The target is the bacterial large ribosomal subunit protein uL22.

Target sequence: MVSKALLKYTRTSPKKARVILDLIRGSGVEEAFATLASVKRRHAPIIAKLLKSAVANASEKGHTDTESLYIKEAYASQGPAIKRFRPRAMGRAYPRKRRTSHITLVLEERGL

Starting nanobody, numbered sequentially along the chain: QWQLVESGGGLVQAGGSLRLSCTASGFTISTYIMGWYRQTAGNEREWVAFIFSDGFLVYADSVKGRFTISRDNAKNTVYLQMNSLKPEDTAVYYCAAEKFEHSGDGVEVTEYWGQGTPVTVSS

Backbone model:
Amino acid sequence: MVSKALLKYTRTSPKKARVILDLIRGSGVEEAFATLASVKRRHAPIIAKLLKSAVANASEKGHTDTESLYIKEAYASQGPAIKRFRPRAMGRAYPRKRRTSHITLVLEERGL
Amino acid sequence: QWQLVESGGGLVQAGGSLRLSCTASGFTISTYIMGWYRQTAGNEREWVAFIFSDGFLVYADSVKGRFTISRDNAKNTVYLQMNSLKPEDTAVYYCAAEKFEHSGDGVEVTEYWGQGTPVTVSS
């Protein structure tokens, strides 16, 4: 494992995130950025920013061959649901369960 | 106090070339991801190309083979050479600098944006 990037509490369901993540799993970093740019999905830009952070983190750890990096793991896990409490002034509740996801990207160097 | 200043935009015929420049002041670009973005009226800003601090390059499919991003850390400047321009390349082009800093279990993002330079490609 060369680099890992985690984005907690993303306002998307894990299912919606996985649609995008499935497209980039196993791809080299350059190919993955191209894929994310072409995908017309609402959360593709957030995943692209997460990928940028993972690549930047690898560079900080002394990896100079970004061309050899690929996405070894890309997954979404269920985050805690954020429940809204009843407003004090209203007297009626609409229970609001806001799903969150934790999105993880793991980069690795390709071996020979 | 930071600043990114783009230059080199203008009107050009289809098939022509332009070279955009973006010079930073108030910070050094050497540790930033430098990029070019573009925006047409009524649409979201889309990335065009970016270059990582180690020289790794990423291009949007729509410009690959026609555009070249480069940086000159000594001049604190990033360039976009745009060849074989098409009318669909018409947009306001923005320079951006991004830096990610990992702290604990979080990531802080610093983003600097230029004011934009318009590019018009006539048919």

All structures and outcomes here are computed predictions, and none has been tested in the lab.

## Step 1: F52D+H102N

At first pass, F52D+H102N seems to hurt predicted binding badly. The binder's Phe52, in CDR2, lies against target Phe33, Lys52 and Val55, while its His102, in CDR3, meets target Asn57. The variant has no reliable pose. Putting a charge into a largely hydrophobic patch is a plausible cause, though either edit could contribute.

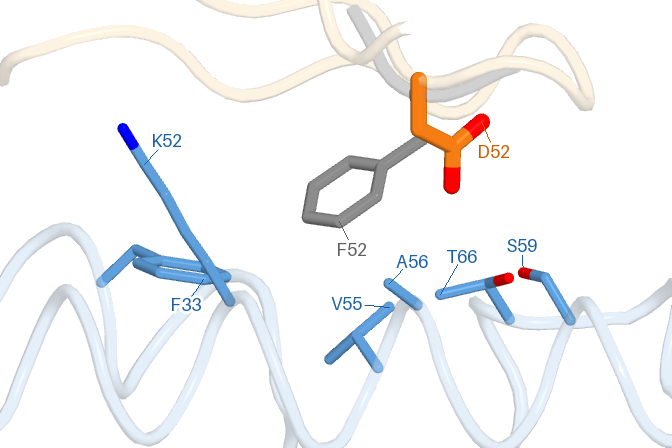
F52D laid onto the earlier design's pose, with the old side chain gray, the new one orange, and target residues including Phe33, Lys52 and Val55 blue. In every panel, a dashed line is a polar contact in that particular model; the text goes by what most predictions agree on, which may be fewer bonds.

## Step 2: F50E+F56N+E98W

F50E+F56N+E98W makes the nanobody a far worse predicted binder, with no dependable placement. The edits remove the Phe50 ring from target Phe33 and Lys52, and the Phe56 ring from target Val29, Glu30, Thr66 and Glu67. Binder Glu98's salt bridges to target Lys49 and Lys52 go too, so packing and charge pairing probably both suffer.

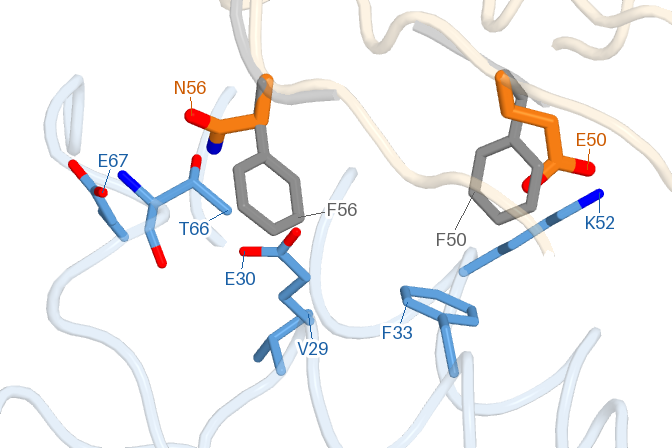
F56N and F50E laid onto the earlier design's pose, near target Val29, Phe33, Lys52 and Thr66.

## Step 3: D54K+D105E

Adding D54K+D105E is expected to tighten binding, and both edits enter the parent sequence. Binder position 54 trades a hydrogen bond to target Thr66 for packing against Ser59, and binder Phe56 picks up target Val55. Position 105 only grazes the target before and after, around Lys8. The contacts do not settle which edit helps.

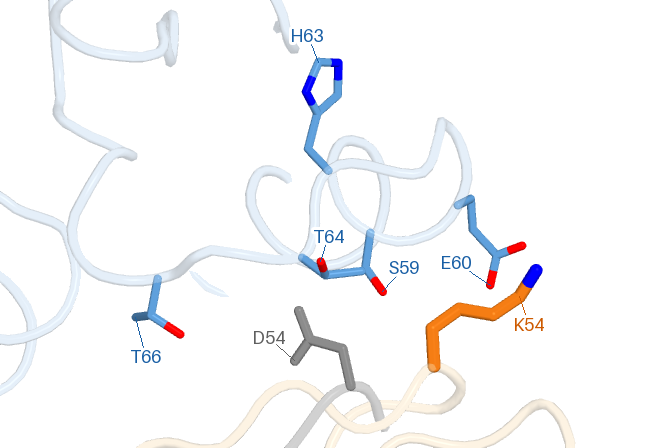
D54K beside target Ser59, Glu60 and Thr66.

## Step 4: I33E+V58K+V107M

When I33E+V58K+V107M goes into the parent sequence, modelled binding weakens sharply. In the parent, binder Ile33, Val58 and Val107 rest on target Lys52, Phe33 and Ser53, respectively. The variant cannot be placed with confidence. Glutamate near a lysine may look attractive, but replacing nonpolar packing with charged groups could cost more than it returns.

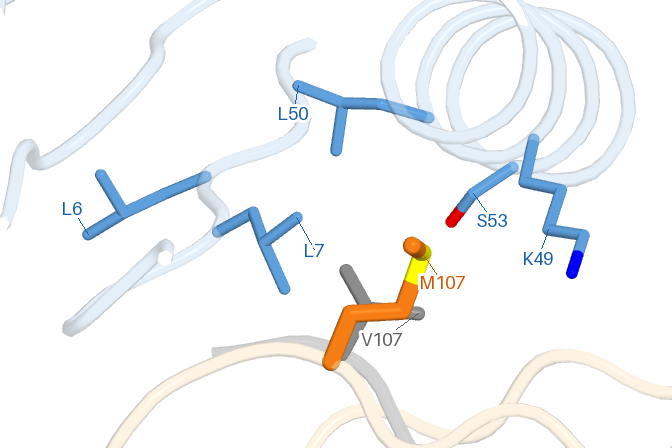
V107M with target Leu6, Leu7, Leu50 and Ser53.

## Step 5: V58R+F100R

V58R+F100R looks very damaging to predicted binding, and no trustworthy pose emerges. Binder Val58 normally touches target Phe33, and binder Phe100 lies across target Lys49, Lys52 and Ser53. A ring can pack along the hydrocarbon stems of those lysines, whereas arginine may be repelled by their tips.

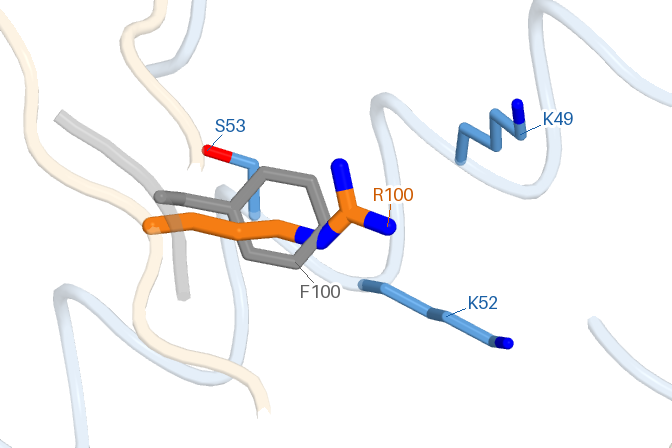
F100R among target Lys49, Lys52 and Ser53.

## Step 6: I33W+F56E+G104E

With I33W+F56E+G104E, the nanobody is predicted to bind far worse, and its position becomes uncertain. Tryptophan may crowd the spot where binder Ile33 meets target Lys52. Glutamate is probably a poor substitute for Phe56, whose target neighbors include Val55, Leu69 and the acidic Asp65. Binder Gly104 has only a glancing contact with target Lys8 to lose.

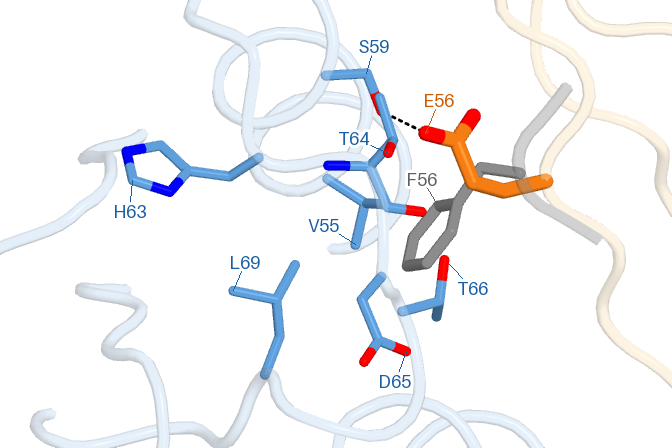
F56E with target Val55, Asp65, Thr66 and Leu69.

## Step 7: I33V+G104S

Adding I33V+G104S should make modelled binding tighter, and both edits carry forward. The smaller Val33, in CDR1, keeps the packing on target Lys52, while Ser104 turns a faint contact with target Lys8 into a hydrogen bond from its own backbone. Binder Phe100 gains target Ala56, though His102 loses a hydrogen bond to target Asn57. Either edit could supply the benefit.

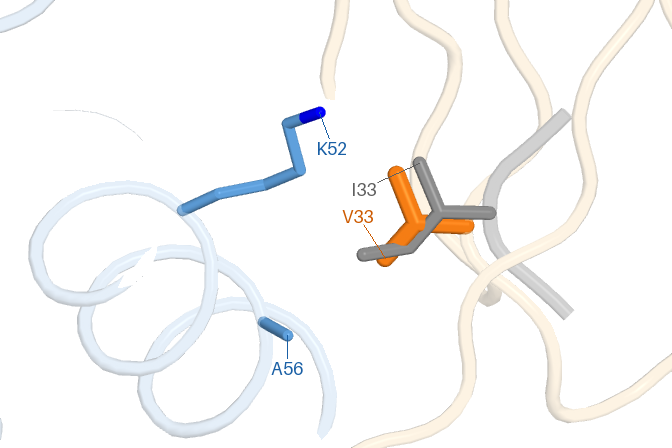
I33V next to target Lys52 and Ala56.

## Step 8: F52E

When F52E is introduced alone, predicted binding is greatly weakened. The parent's Phe52 sits on target Lys52, Val55 and Ala56, and without it no convincing pose remains. This isolates a position changed in step 1, and suggests that this stretch of helix needs a hydrophobic partner more than another negative charge.

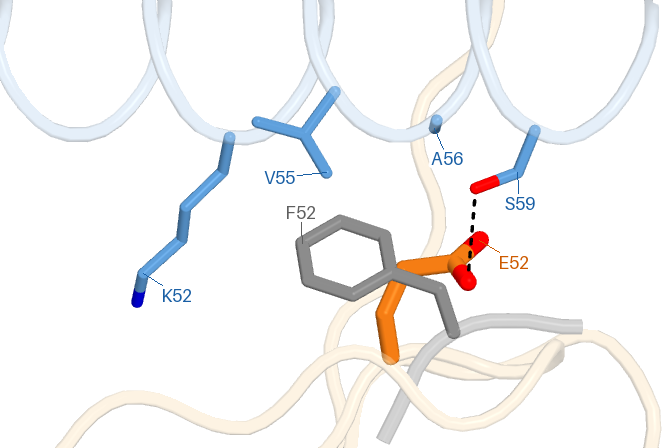
F52E facing target Lys52, Val55, Ala56 and Ser59.

## Step 9: K54S+H102Y

K54S+H102Y seems neutral for predicted binding, so the parent stays. Like lysine, binder Ser54 packs and hydrogen-bonds with target Ser59. Tyr102 preserves histidine's contacts with target Ala5 and Ser53, including the hydrogen bond to the Ser53 backbone, and also reaches Asn57. Binder Glu105 loses its salt bridge to target Lys8 with no evident net cost.

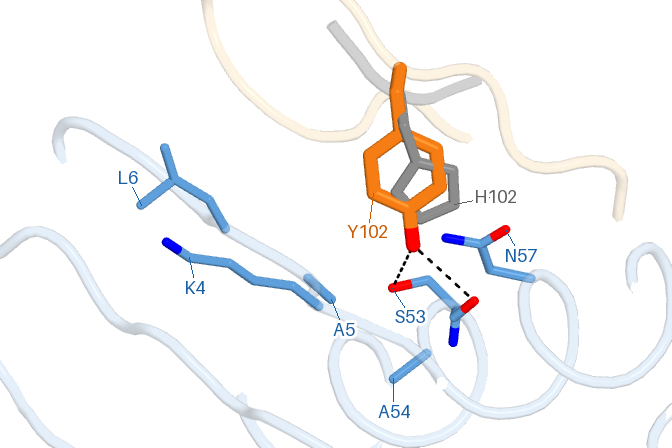
H102Y with target Ala5, Ser53 and Asn57.

## Step 10: S53Y+Y59F

S53Y+Y59F makes little difference to computed binding and is not kept. Where binder Ser53 only skims target Ser59 and Glu60, Tyr53 packs on both and hydrogen-bonds to Ser59 through its backbone, yet the added contact brings no net gain. Binder position 59 holds target Glu30 through its main chain, so that bond survives removal of the hydroxyl.

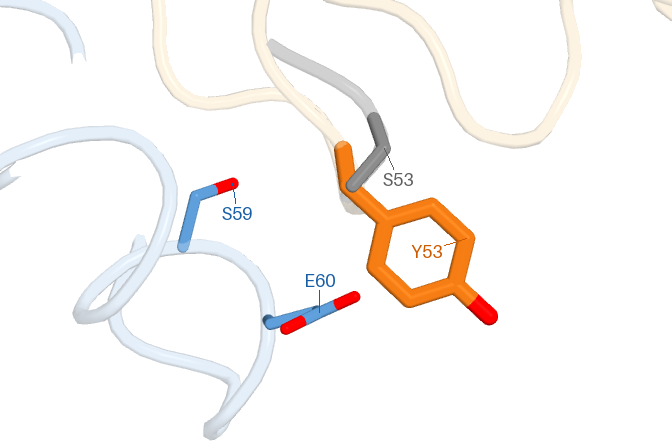
S53Y beside target Ser59 and Glu60.

## Step 11: E105G

Adding E105G should leave predicted binding about the same, and the parent is unchanged. Glycine gives up the salt bridge from binder Glu105 to target Lys8 and hardly touches that residue. The bridge therefore appears dispensable, perhaps because water can satisfy both charges nearly as well.

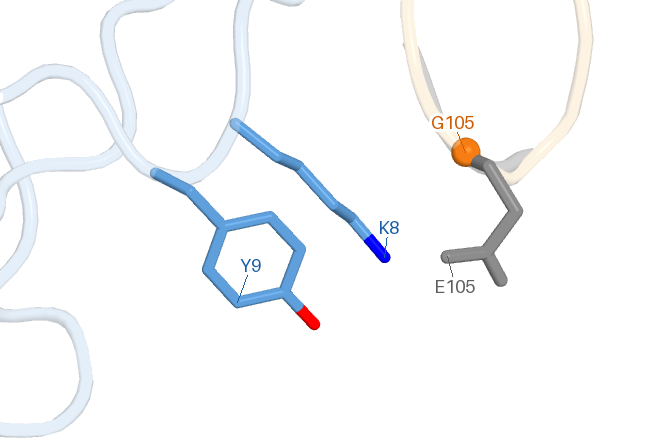
E105G near target Lys8 and Tyr9.

## Step 12: K54H+F100S+S104M

When the parent takes on K54H+F100S+S104M, modelled binding falls steeply. Binder Phe100 covers target Lys52, Ser53 and Ala56, but serine scarcely reaches Ser53. His54 packs on target Ser59 and Glu60 without the old backbone hydrogen bond, and Met104 lets go of target Lys8. Salt bridges to target Lys49 (from Glu98) and Lys8 (from Glu105) also vanish. The missing ring is one likely cause among several.

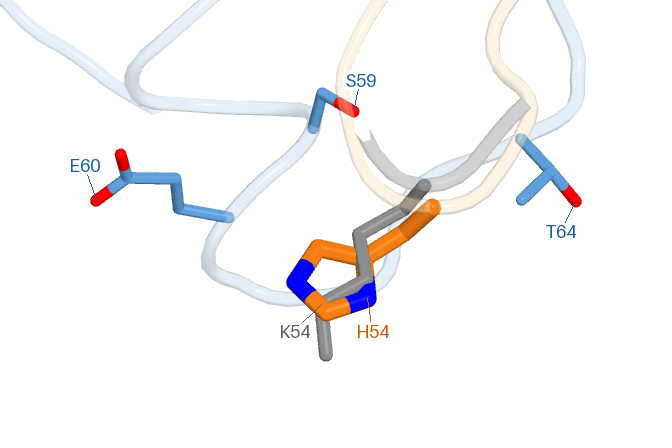
K54H with target Ser59, Glu60 and Thr64.

## Step 13: V33I+Y59L+E111R

V33I+Y59L+E111R appears to hurt predicted binding severely. Binder Glu111 pairs with target Lys49, whereas Arg111 puts a positive charge near target Lys52, and binder Glu98 loses its own bridge to Lys49. Leu59 drops the backbone bond to target Glu30, while Ile33 still meets target Lys52. Charge repulsion is a reasonable suspect, although it is not tested alone.

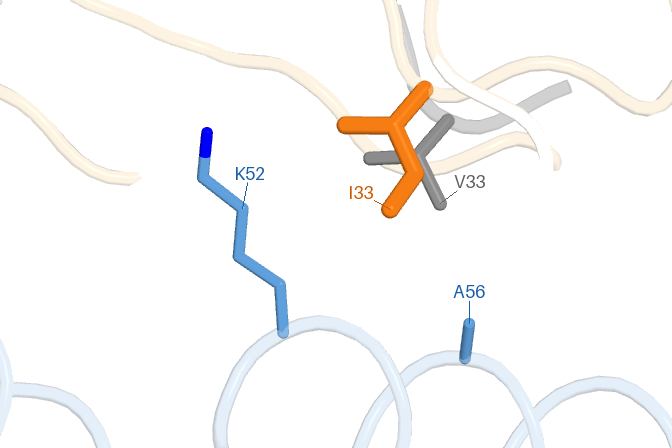
V33I next to target Lys52 and Ala56.

## Step 14: V107L

V107L makes the nanobody a better predicted binder and joins the parent sequence. Binder Val107 forms a backbone-to-backbone hydrogen bond with target Leu6, while leucine instead packs against target Leu50 and Ser53. Its longer nonpolar reach may outweigh the loss of that bond, of Phe100's contact with target Ala56, and of Glu105's bridge to target Lys8.

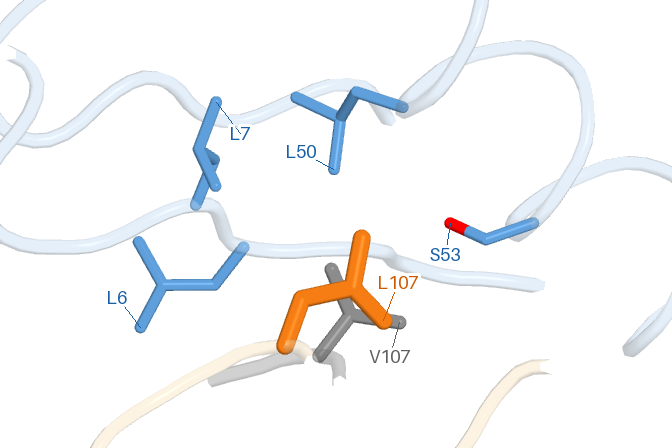
V107L among target Leu6, Leu7, Leu50 and Ser53.

## Step 15: F52W+V58W+E105S

Adding F52W+V58W+E105S is expected to leave binding much as it is, so the parent stands. Trp52 keeps most of phenylalanine's contacts, adding target Phe33 and a hydrogen bond to the target's Lys52 backbone. Trp58 stays on target Glu30 and Phe33 and bonds to the Glu30 backbone, while Ser105 remains peripheral. Larger rings seem to fit, though contacts lost at binder Val33, Ser53 and Lys54 may offset any gain.

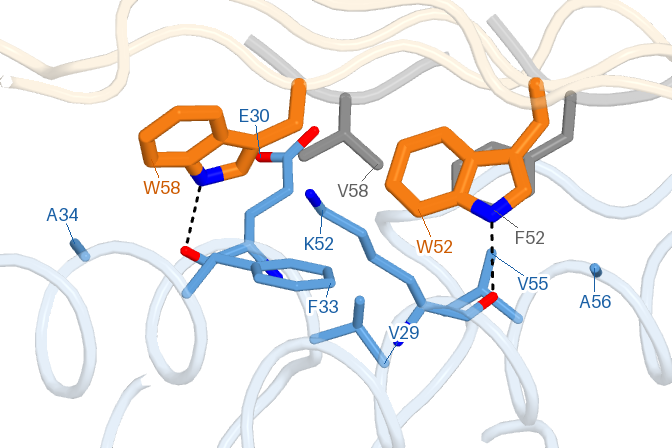
F52W and V58W with target Glu30, Phe33, Lys52 and Val55.

## Step 16: V33I+K54S+E105D

When V33I+K54S+E105D is introduced, computed binding weakens. Binder position 33 slips from target Lys52, and position 54 loses its hold on target Ser59, leaving only light contacts. Position 105 stays marginal, and hydrogen bonds from binder Ser53 and Leu57 to target Glu60 and Thr66 disappear. Ser54 is tolerated in step 9, so the accompanying residues probably matter.

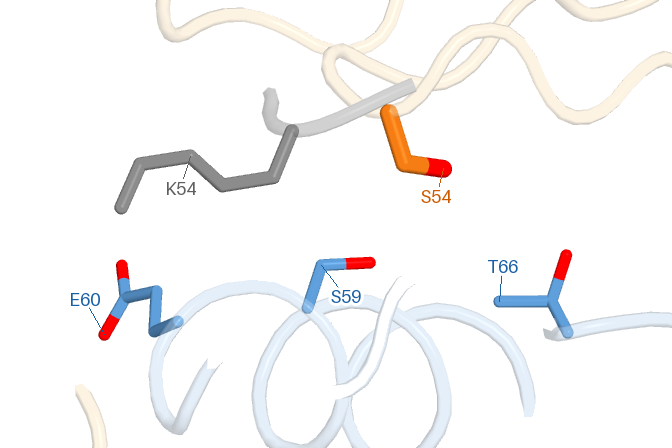
K54S near target Ser59, Glu60 and Thr66.

## Step 17: S53P+K54D+L107V

S53P+K54D+L107V seems to help predicted binding, and all three edits carry forward. Pro53 replaces a hydrogen bond to target Glu60 with packing. Asp54 keeps the backbone bond to target Ser59 and adds side-chain bonds to Ser59 and Thr66, while Val107 regains its backbone pairing with target Leu6.

Two of these edits undo changes from earlier improvements. Proline may shape CDR2 in a way that suits aspartate, but no variant isolates it.

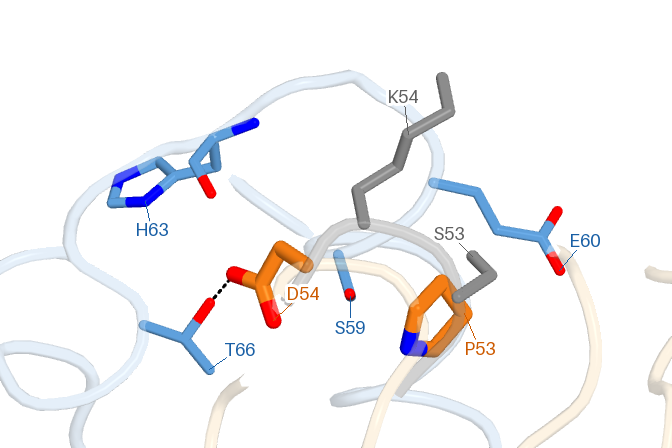
K54D and S53P with target Ser59, Glu60, His63 and Thr66.

## Step 18: D54N+E105D

D54N+E105D makes modelled binding worse. Asn54 retains aspartate's contacts and adds a hydrogen bond to the target's His63 backbone. The shorter Asp105 loses the salt bridge to target Lys8, and binder Val33 leaves target Ala56. Since glycine gives up the same bridge harmlessly in step 11, the contacts do not clearly explain this result.

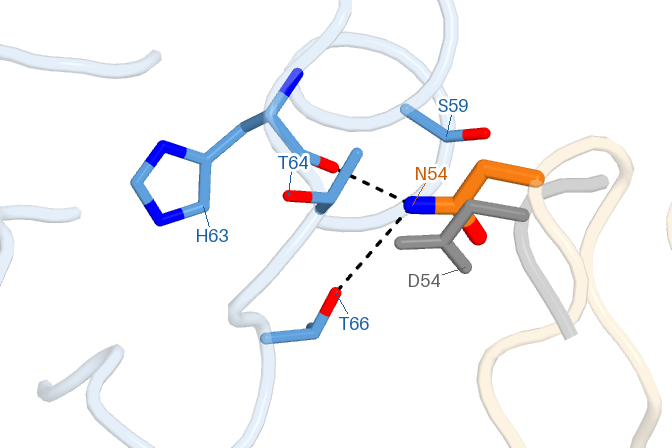
D54N beside target Ser59, His63 and Thr66.

## Step 19: H102F

Adding H102F is predicted to make binding far weaker, and it is not kept. Phenylalanine matches histidine's packing on target Ala5, Ser53 and Asn57 but cannot hydrogen-bond to the Ser53 backbone. Binder Glu105's bridge to target Lys8 also goes. The tyrosine variant in step 9 loses that bridge too, yet keeps the hydrogen bond and is tolerated, which suggests that the ring needs a donor.

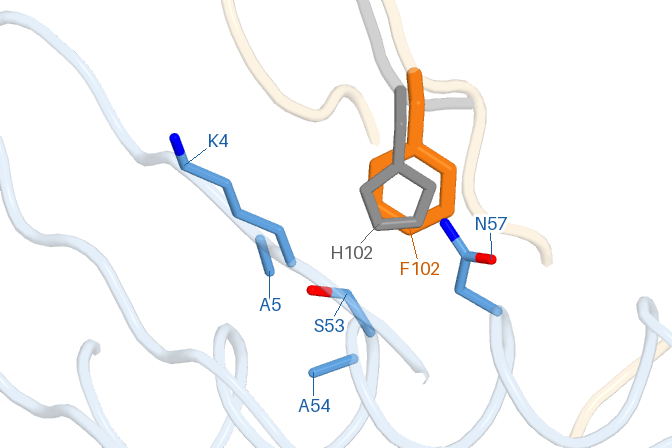
H102F with target Ala5, Ser53 and Asn57.

## The resulting design

The best design is the one from step 17, predicted to bind far better than the start and with a confidently modelled interface. Its net edits are I33V+S53P+G104S+D105E.

Final sequence: QWQLVESGGGLVQAGGSLRLSCTASGFTISTYVMGWYRQTAGNEREWVAFIFPDGFLVYADSVKGRFTISRDNAKNTVYLQMNSLKPEDTAVYYCAAEKFEHSSEGVEVTEYWGQGTPVTVSS

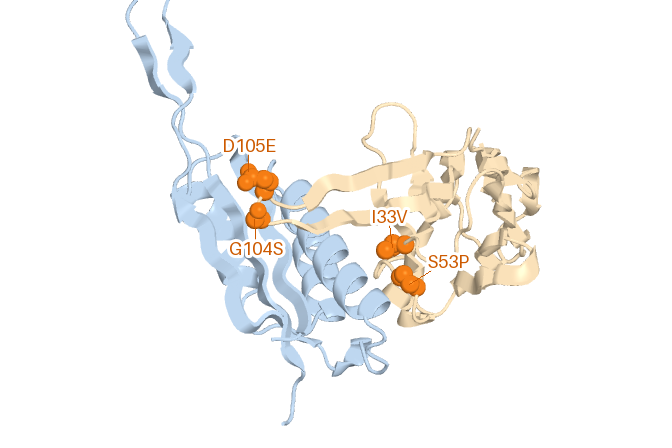
The whole final complex, with the target pale blue, the binder pale orange, and side chains that differ from the start as orange spheres.

## What uL22 wants from a binder

The predictions favor an aromatic, hydrophobic surface against the target's helices. Binder Trp47, Phe50, Phe52 and Val58 gather around target Phe33, while Phe52, Phe56 and Phe100 cover the stretch from target Lys52 to Ala56. The evidence is cleanest at binder position 52, where glutamate alone is very costly and tryptophan is tolerated in combination.

Around that core, the favored design pairs acidic Glu98 and Glu111 with target Lys49 and Lys52, and offers target Ser53 a hydrogen-bonding ring at binder position 102. It also carries a compact Val33, Pro53 beside Asp54, and Ser104, though these arrive in groups. Binder position 107 accommodates valine or leucine. Position 105 does not seem to need its salt bridge, although every step exchanging aspartate and glutamate there favors the glutamate variant, always alongside other edits.

The predictions argue against charges in the binder's hydrophobic patch, positive residues facing target Lys49 and Lys52, a small side chain at position 100, and a ring without a hydrogen-bond donor at 102.